Reading a nanobody interface on ribosomal protein S20, one variant at a time

Target, 30S ribosomal protein S20 from Mycoplasmoides: MANIKSNAKSAERARAARTVHKAEKSYLRNRIKEAKATGNSDKVNLAFKALDSKASKGLIKKSTANRLKSRLAKHVNKMNSPQNNNQ
Binder, the starting nanobody: QVQLQESGGGLVQPGGSLRLSCAASGSDIRDVSVGWYRQAPGKQREPVAISDFDGNTEYAEPVKGRFTISRDNAQNKVYLQMNSLKPEDTAVYYCWLNDLIVLLESWGQGTQVTVSS

The predicted pose of the binder on its target:
Amino acid sequence: MANIKSNAKSAERARAARTVHKAEKSYLRNRIKEAKATGNSDKVNLAFKALDSKASKGLIKKSTANRLKSRLAKHVNKMNSPQNNNQ
Amino acid sequence: QVQLQESGGGLVQPGGSLRLSCAASGSDIRDVSVGWYRQAPGKQREPVAISDFDGNTEYAEPVKGRFTISRDNAQNKVYLQMNSLKPEDTAVYYCWLNDLIVLLESWGQGTQVTVSS
């Protein structure tokens, strides 16, 4: 049963593709997750700060950051609406 | 809530081409990461082509130069053009979506691609 080479090659391909997603992952995702979980304005502002920081560093486009901020604000406002407060 | 429906799979000869399509509903794909993964029998699901939320594309090494991911944000669709197909490309291909804002990862049900000599 000589499948070890095949498995290692598949794992290498998976790691390479995961590297592609690195910039959209960790810090931004955590800030957005916390803002969504709490609906807290301080946490929303941390997520905005993270998006603006990435855009300032050229890691994402400013237009993308602005649209994501707008979407996040709308999403949190929807969550905090009495009509949709059941999550 | 987000639904992904793939189409365009089938049987093809080595060297042939196929174009996979994925229709997304329940989520606007603009500013969302979308892509294609594949899984051959007895193997782990692996990424094939990704178009990230900022529009940058990346490909797995075995498909570079042969496969092209694209999207049509107006029609909310994602495509995978697969050229110069080889028997080792045989797999179920899954459309994938990751929406950073709603913290949602979604998968299609898959479409079979079979490349037989």

S20 is a small ribosomal protein that binds ribosomal RNA, and it is rich in lysine and arginine. The site lies mostly on its helices, at Lys25, Leu28, Arg29, Ile32, Lys33, Lys36, Thr64, Arg67, Leu68, Arg71 and Leu72. Two loops complete it: Ala17 to Val20, and Leu59 to Lys61. Greasy residues are therefore scattered among many positive charges.

The binder reaches this site with its three variable loops, CDR1, CDR2 and CDR3. Its residues are numbered straight along the chain, not by an antibody scheme. In the starting model, Asp31 pairs with the target's Arg67, Phe53 and Asp54 cover the loop around Ile60, and residues 99 to 103 lie along the helices.

The structures and the binding outcomes here all come from a prediction model; none was measured. Each variant is compared with the running best, and replaces it only if predicted to bind better. Try to answer each question before reading on.

1. Is L103Q, in CDR3, something you would regret ordering, binding-wise? No, binding is predicted to improve, and the variant becomes the running best. Leu103 packs against the target's Lys33 and Lys36. Gln103 packs on Arg29 and Lys33 and also hydrogen-bonds to Arg29, while the binder's Asp54 gains a salt bridge with the target's Lys61. A polar side chain can plausibly make use of a charged neighbor in a way leucine cannot.

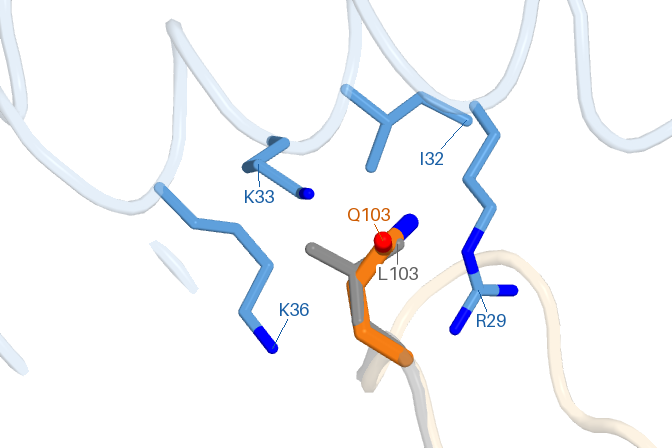
Close-up of L103Q, with the old side chain in gray, the new one in orange, and target residues Arg29, Ile32, Lys33 and Lys36 in blue. The close-ups each come from a single predicted structure, whose polar contacts are dashed; the text counts only contacts that most of the models share.

2. Give a verdict on Q103Y: tighter, looser, or the same? Looser, by prediction, so Gln103 stays. Gln103 holds its hydrogen bond to the target's Arg29 and packs on Arg29 and Lys33. The model cannot place Tyr103 with confidence, so its new contacts are unknown. The larger aromatic ring may simply not suit the space glutamine fills.

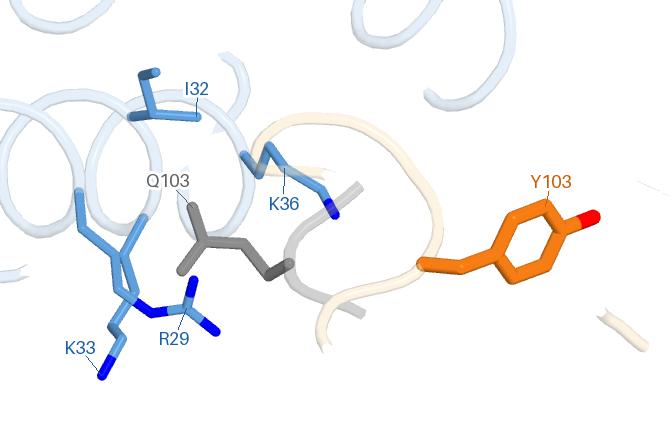
Close-up of Q103Y, laid onto the earlier design's pose, near target residues Arg29, Ile32, Lys33 and Lys36.

3. Suppose D31T+N98Q were introduced into the binder, one substitution in CDR1 and one in CDR3. What would happen to its binding? It would probably weaken a great deal, and the running best stands. Asp31 packs on the target's Arg67 and forms a salt bridge with it; Asn98 hydrogen-bonds to Arg29. Neither replacement is placed reliably. Threonine carries no charge to pair with arginine, a likely part of the loss, though the two substitutions cannot be separated.

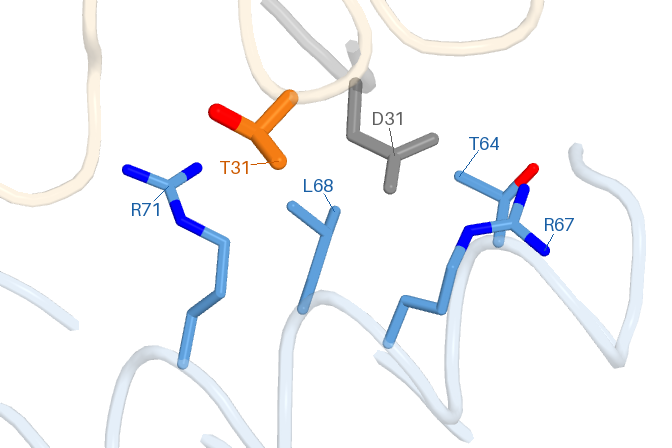
Close-up of D31T, laid onto the earlier design's pose, near target residues Thr64, Arg67, Leu68 and Arg71.

4. Does the R30K+D52W variant weaken or strengthen the association of the binder with the target? It weakens it, by a large predicted margin, and is not kept. Arg30 makes only slight contact with the target's Arg67 and Arg71, and Asp52 has no lasting contact at all. The old contacts therefore do not explain the drop, and the new pose is too uncertain to help. One guess is that bulky tryptophan is a poor stand-in for a small acid beside a basic surface.

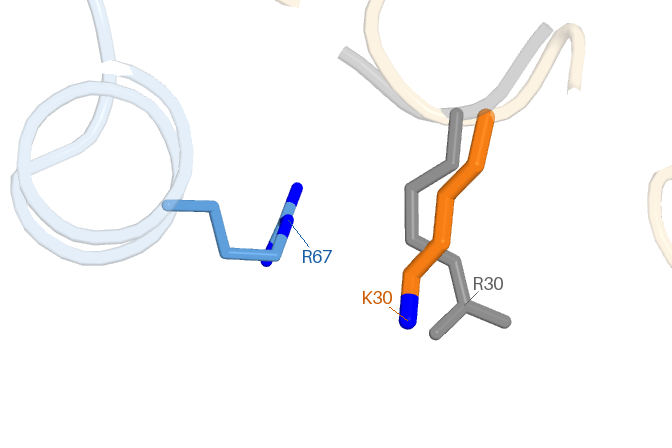
Close-up of R30K near target residue Arg67.

5. With respect to the target, does the L100Y variant bind more tightly than the running best? No; binding is predicted to be far weaker, and Leu100 remains. Leu100, in CDR3, packs on the target's Leu28, Arg29 and Ile32. Tyr100 has no dependable modelled position. Tyrosine is larger and more polar, which may not suit a spot that leucine fills.

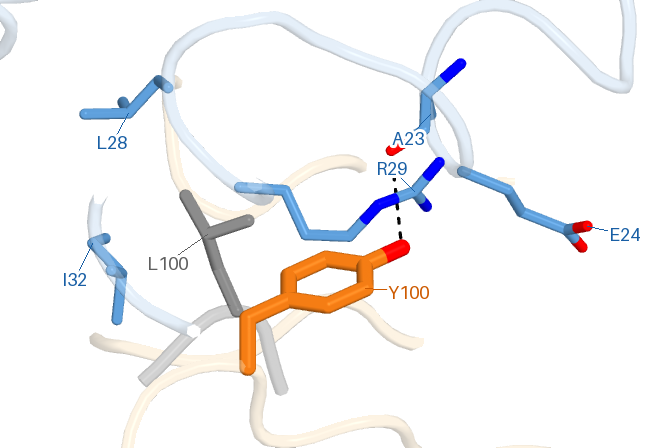
Close-up of L100Y near target residues Ala23, Glu24, Leu28, Arg29 and Ile32.

6. Would you regret ordering F53H+L104A, as far as binding goes? Probably; binding is predicted to get much worse, so both substitutions are dropped. Phe53, in CDR2, packs on the target's Ile60, Thr64 and Leu68, whereas Leu104 has no steady contact with the target. No trustworthy pose emerges for the variant. Histidine is more polar than phenylalanine and so a weaker match for greasy neighbors, but L104A may contribute too.

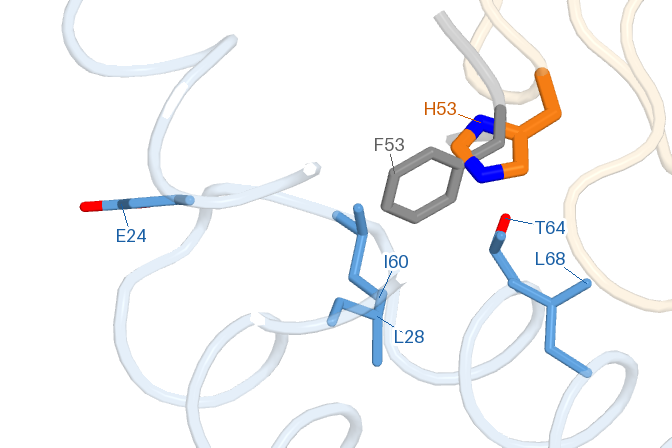
Close-up of F53H near target residues Glu24, Leu28, Ile60, Thr64 and Leu68.

7. Give a verdict on D31E+D99E: tighter, looser, or the same? Much looser, the model predicts, and the running best is unchanged. Asp31 pairs with the target's Arg67, and Asp99 forms a salt bridge with Arg71. Glutamate keeps the negative charge but is longer, and the model loses confidence in both positions. Length, then, may matter as well as charge, though the pair does not show at which position.

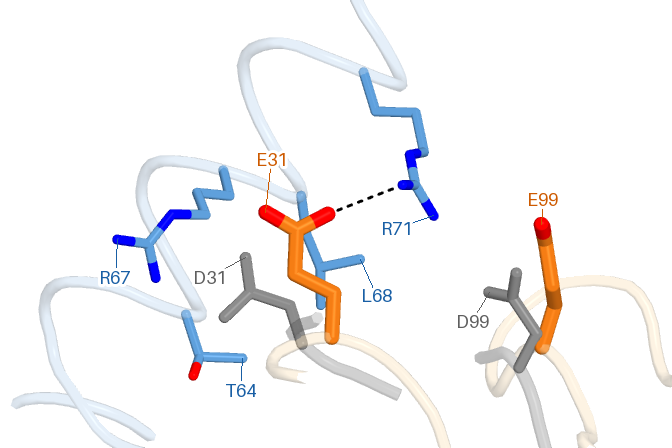
Close-up of D31E and D99E near target residues Thr64, Arg67, Leu68 and Arg71.

8. Suppose D31Q+N98K were introduced. What would happen to binding? It would probably weaken severely, and neither substitution is carried forward. Asp31 again gives up its salt bridge with the target's Arg67, and Asn98 its hydrogen bond to Arg29. The replacements cannot be placed confidently. Together they remove a negative charge and add a positive one facing a basic surface, which likely hurts, though the shares are unknown.

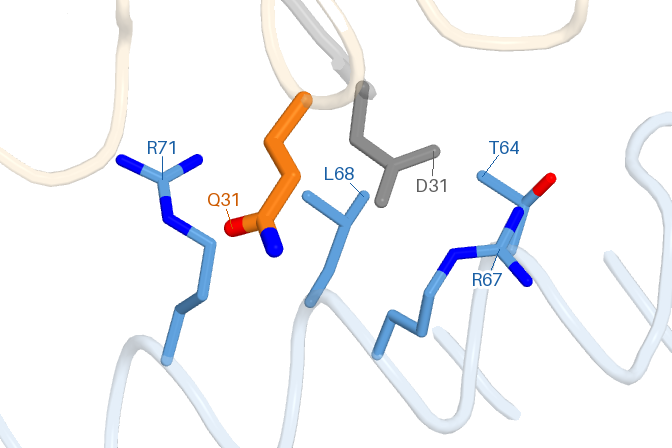
Close-up of D31Q, laid onto the earlier design's pose, near target residues Thr64, Arg67, Leu68 and Arg71.

9. Does D31R, on its own, weaken or strengthen the binder's association with the target? It weakens it, with a large predicted loss, and Asp31 stays. Here nothing else changes, so the effect belongs to this position. The aspartate that pairs with the target's Arg67 becomes another arginine, and the pose is no longer reliable. Like charges repel, which is the probable reason.

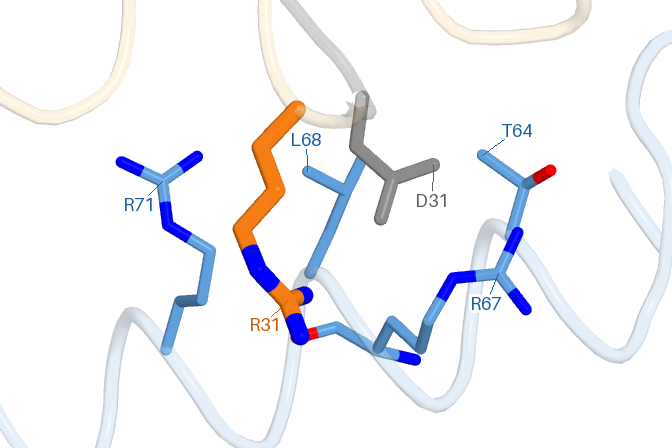
Close-up of D31R, laid onto the earlier design's pose, near target residues Thr64, Arg67, Leu68 and Arg71.

10. Does the R30L+D52K+D54G+Q103G variant bind more tightly than the running best? No; it is predicted to bind far more weakly, and is set aside. Arg30 and Asp52 contribute little direct contact. Asp54 does much more: it packs on the target's Ile60, Lys61 and Thr64, with hydrogen bonds to Lys61 and Thr64 and a salt bridge to Lys61. Gln103 contacts Arg29 and Lys33. Glycine has no side chain to replace those of Asp54 and Gln103, a likely cost, but four substitutions at once leave the blame shared.

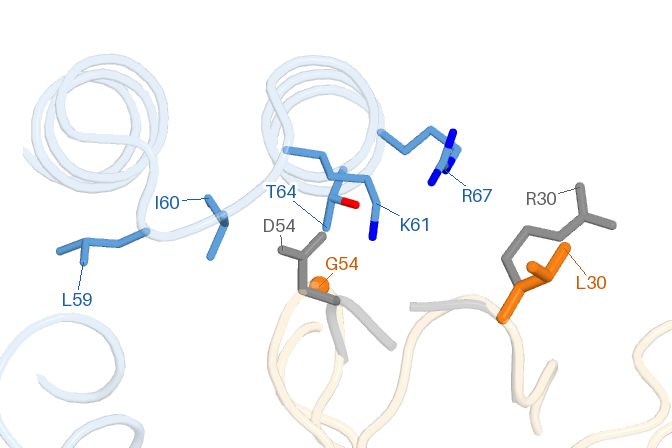
Close-up of D54G and R30L, laid onto the earlier design's pose, near target residues Leu59, Ile60, Lys61, Thr64 and Arg67.

11. Is V102A, in CDR3, one to regret? No, it is predicted to improve binding by a large margin, and it becomes the running best. Yet the listed contact is identical before and after: the backbone of residue 102 hydrogen-bonds to the target's Lys36. The contacts do not explain the gain. They show only that the smaller side chain leaves this bond in place.

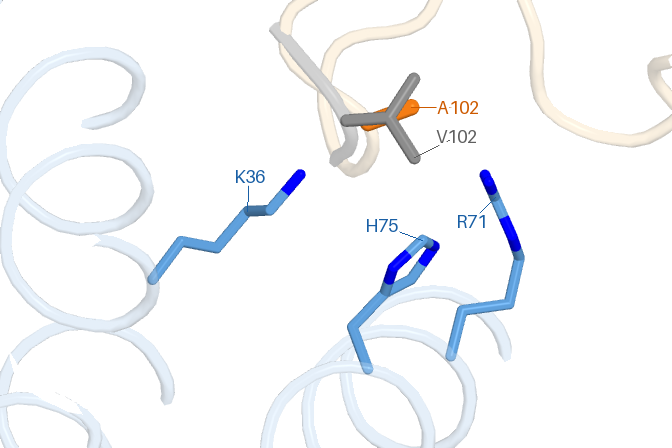
Close-up of V102A near target residues Lys36, Arg71 and His75.

12. Give a verdict on D54N: tighter, looser, or the same? Looser, by prediction, so Asp54 is retained. Asn54 still packs on the target's Ile60 and hydrogen-bonds to the backbone of Leu59 and Lys61. It loses the salt bridge to Lys61 and the hydrogen bond to Thr64, and the whole pose shifts. Asparagine has no charge to offer the lysine, which probably accounts for some of the loss.

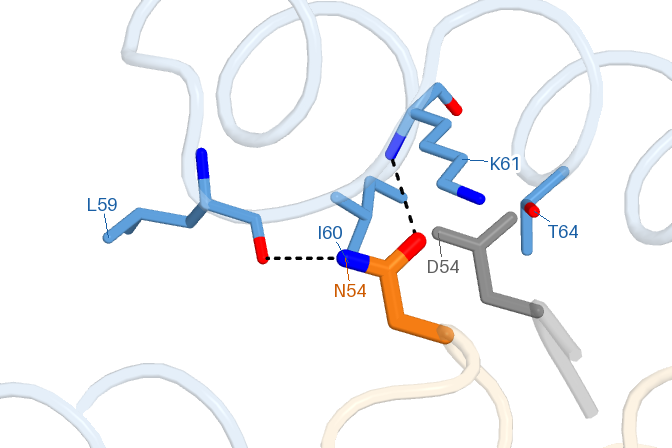
Close-up of D54N near target residues Leu59, Ile60, Lys61 and Thr64.

13. Suppose D54N came together with N98D. What would happen to binding? It would likely improve, and this pair becomes the running best. Asn54 now packs on the target's Val20 and Ile60 and keeps hydrogen bonds to Lys61 and Thr64, though not the salt bridge. Asn98 had no steady contact, while Asp98 forms salt bridges with Lys25 and Arg29, and Leu100 gains packing on Lys25. Since D54N alone is predicted to be worse, adding N98D appears to make the difference, plausibly through its new negative charge.

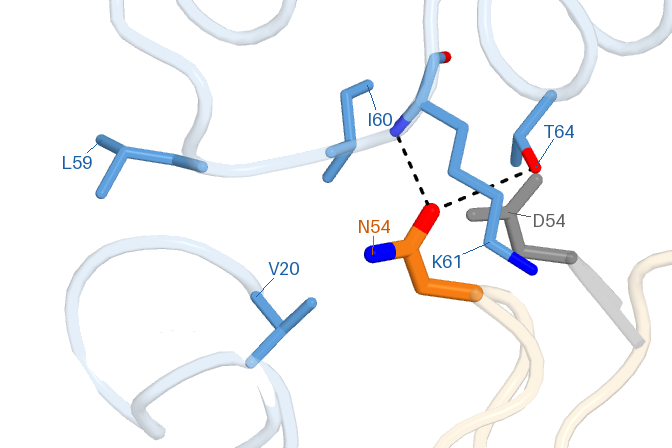
Close-up of D54N near target residues Val20, Leu59, Ile60, Lys61 and Thr64.

14. Does L100V weaken or strengthen the association? It weakens it, again with a large predicted loss, and Leu100 stays. Leu100 packs on the target's Lys25 and Arg29; Val100 packs on Arg29 and Ile32 instead. The pose shifts, and the binder's Arg30 and Ile101 lose their packing on Arg67 and His75. Valine is just as greasy but smaller, so size seems to matter here.

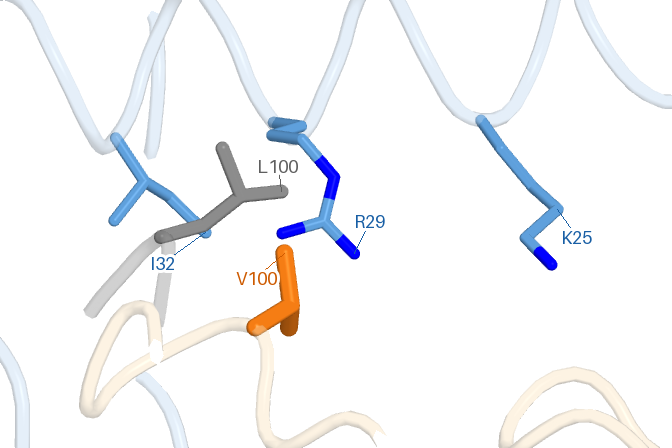
Close-up of L100V near target residues Lys25, Arg29 and Ile32.

15. Does the R30E+I50L+N56G+Q103L variant bind more tightly than the running best? Yes, it is predicted to bind more tightly, and all four substitutions are carried forward. Arg30 sits against the target's Arg67, like beside like; Glu30 forms a salt bridge with it. Leu50 gains packing on Thr19. Gly56 gives up most of Asn56's contact with Ala17, Arg18 and Thr19. Leu103 packs on Lys33 and Lys36, in place of glutamine's packing on Lys33 and hydrogen bond to the Arg29 backbone. The charge reversal at position 30 is an attractive explanation, but nothing here isolates it.

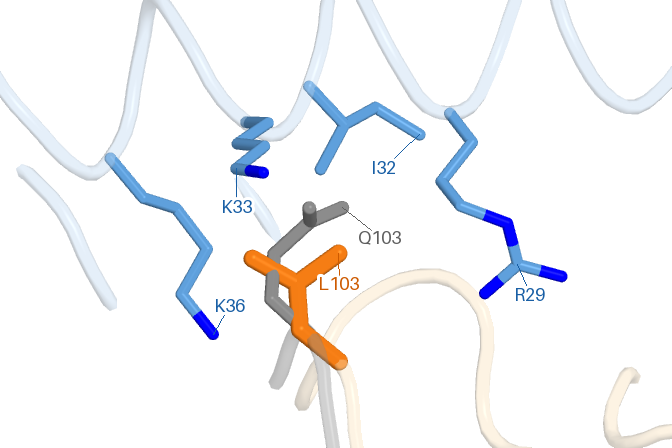
Close-up of Q103L near target residues Arg29, Ile32, Lys33 and Lys36.

16. Would I101T be a regrettable order, binding-wise? Probably; binding is predicted to get much worse, and Ile101 stays. Ile101, in CDR3, packs on the target's Ile32, Leu68, Arg71 and Leu72, and its backbone hydrogen-bonds to Lys36. Thr101 has no settled pose. Threonine is smaller and more polar, likely a poor trade among greasy side chains.

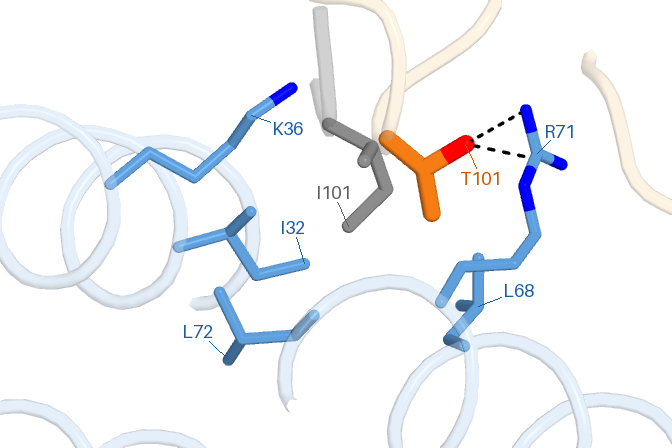
Close-up of I101T near target residues Ile32, Lys36, Leu68, Arg71 and Leu72.

17. Give a verdict on D52E+N54W+I101E+L103D: tighter, looser, or the same? Much looser, by prediction, and the running best holds. Asp52 now packs on the target's Thr19 and hydrogen-bonds to the Val20 backbone, Asn54 contacts Val20, Ile60, Lys61 and Thr64, Ile101 sits in its greasy cluster, and Leu103 packs on Lys33 and Lys36. None of the replacements is confidently placed. Putting a charge where Ile101 meets greasy residues is a likely fault, but the four cannot be told apart.

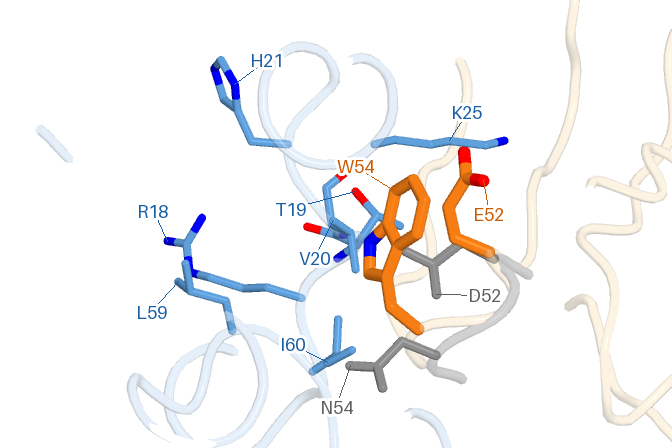
Close-up of N54W and D52E, laid onto the earlier design's pose, near target residues Arg18, Thr19, Val20, His21, Lys25, Leu59 and Ile60.

The overall best is the R30E+I50L+N56G+Q103L variant, predicted to bind far better than the starting design. It differs from the start by R30E, I50L, D54N, N56G, N98D and V102A; position 103 has returned to leucine.

Final design: QVQLQESGGGLVQPGGSLRLSCAASGSDIEDVSVGWYRQAPGKQREPVALSDFNGGTEYAEPVKGRFTISRDNAQNKVYLQMNSLKPEDTAVYYCWLDDLIALLESWGQGTQVTVSS

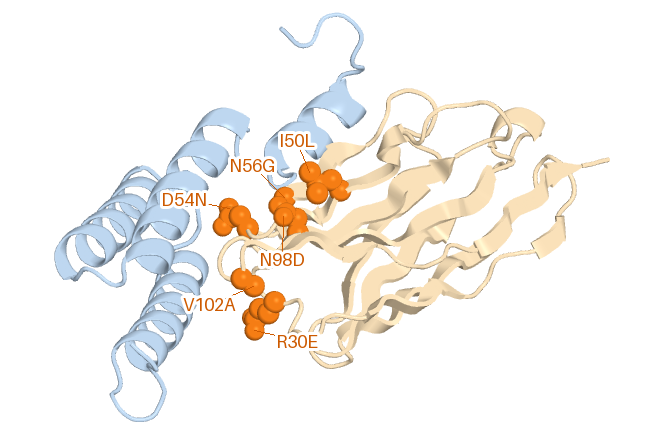
The whole final complex, with the target in pale blue, the binder in pale orange, and the side chains that differ from the start as orange spheres.

What does this target want from a binder? The predictions favor negative charge set against its lysines and arginines, around a greasy core.

Asp31 is the clearest case: it pairs with the target's Arg67, arginine there fails alone, and threonine, glutamine and glutamate all fail in pairs. Asp98, facing Lys25 and Arg29, appears to help, and Asp99 pairs with Arg71. Glu30 also reaches Arg67, though its own worth is untested.

The core needs greasy side chains of the right size. Leu100 tolerates neither tyrosine nor valine, and Ile101 does not tolerate threonine. Phe53 probably belongs here too, although its only replacement came with a second substitution.

Other positions call for more caution. At 54, asparagine is predicted to cost binding alone but is accepted beside Asp98. At 103, both leucine and glutamine appear in improved designs, while tyrosine does worse. Ala102 is strongly favored for reasons the contacts do not reveal.

What the predictions advise against is added positive charge facing this basic surface, polar or resized side chains in the core, and the assumption that a longer acid can replace a shorter one.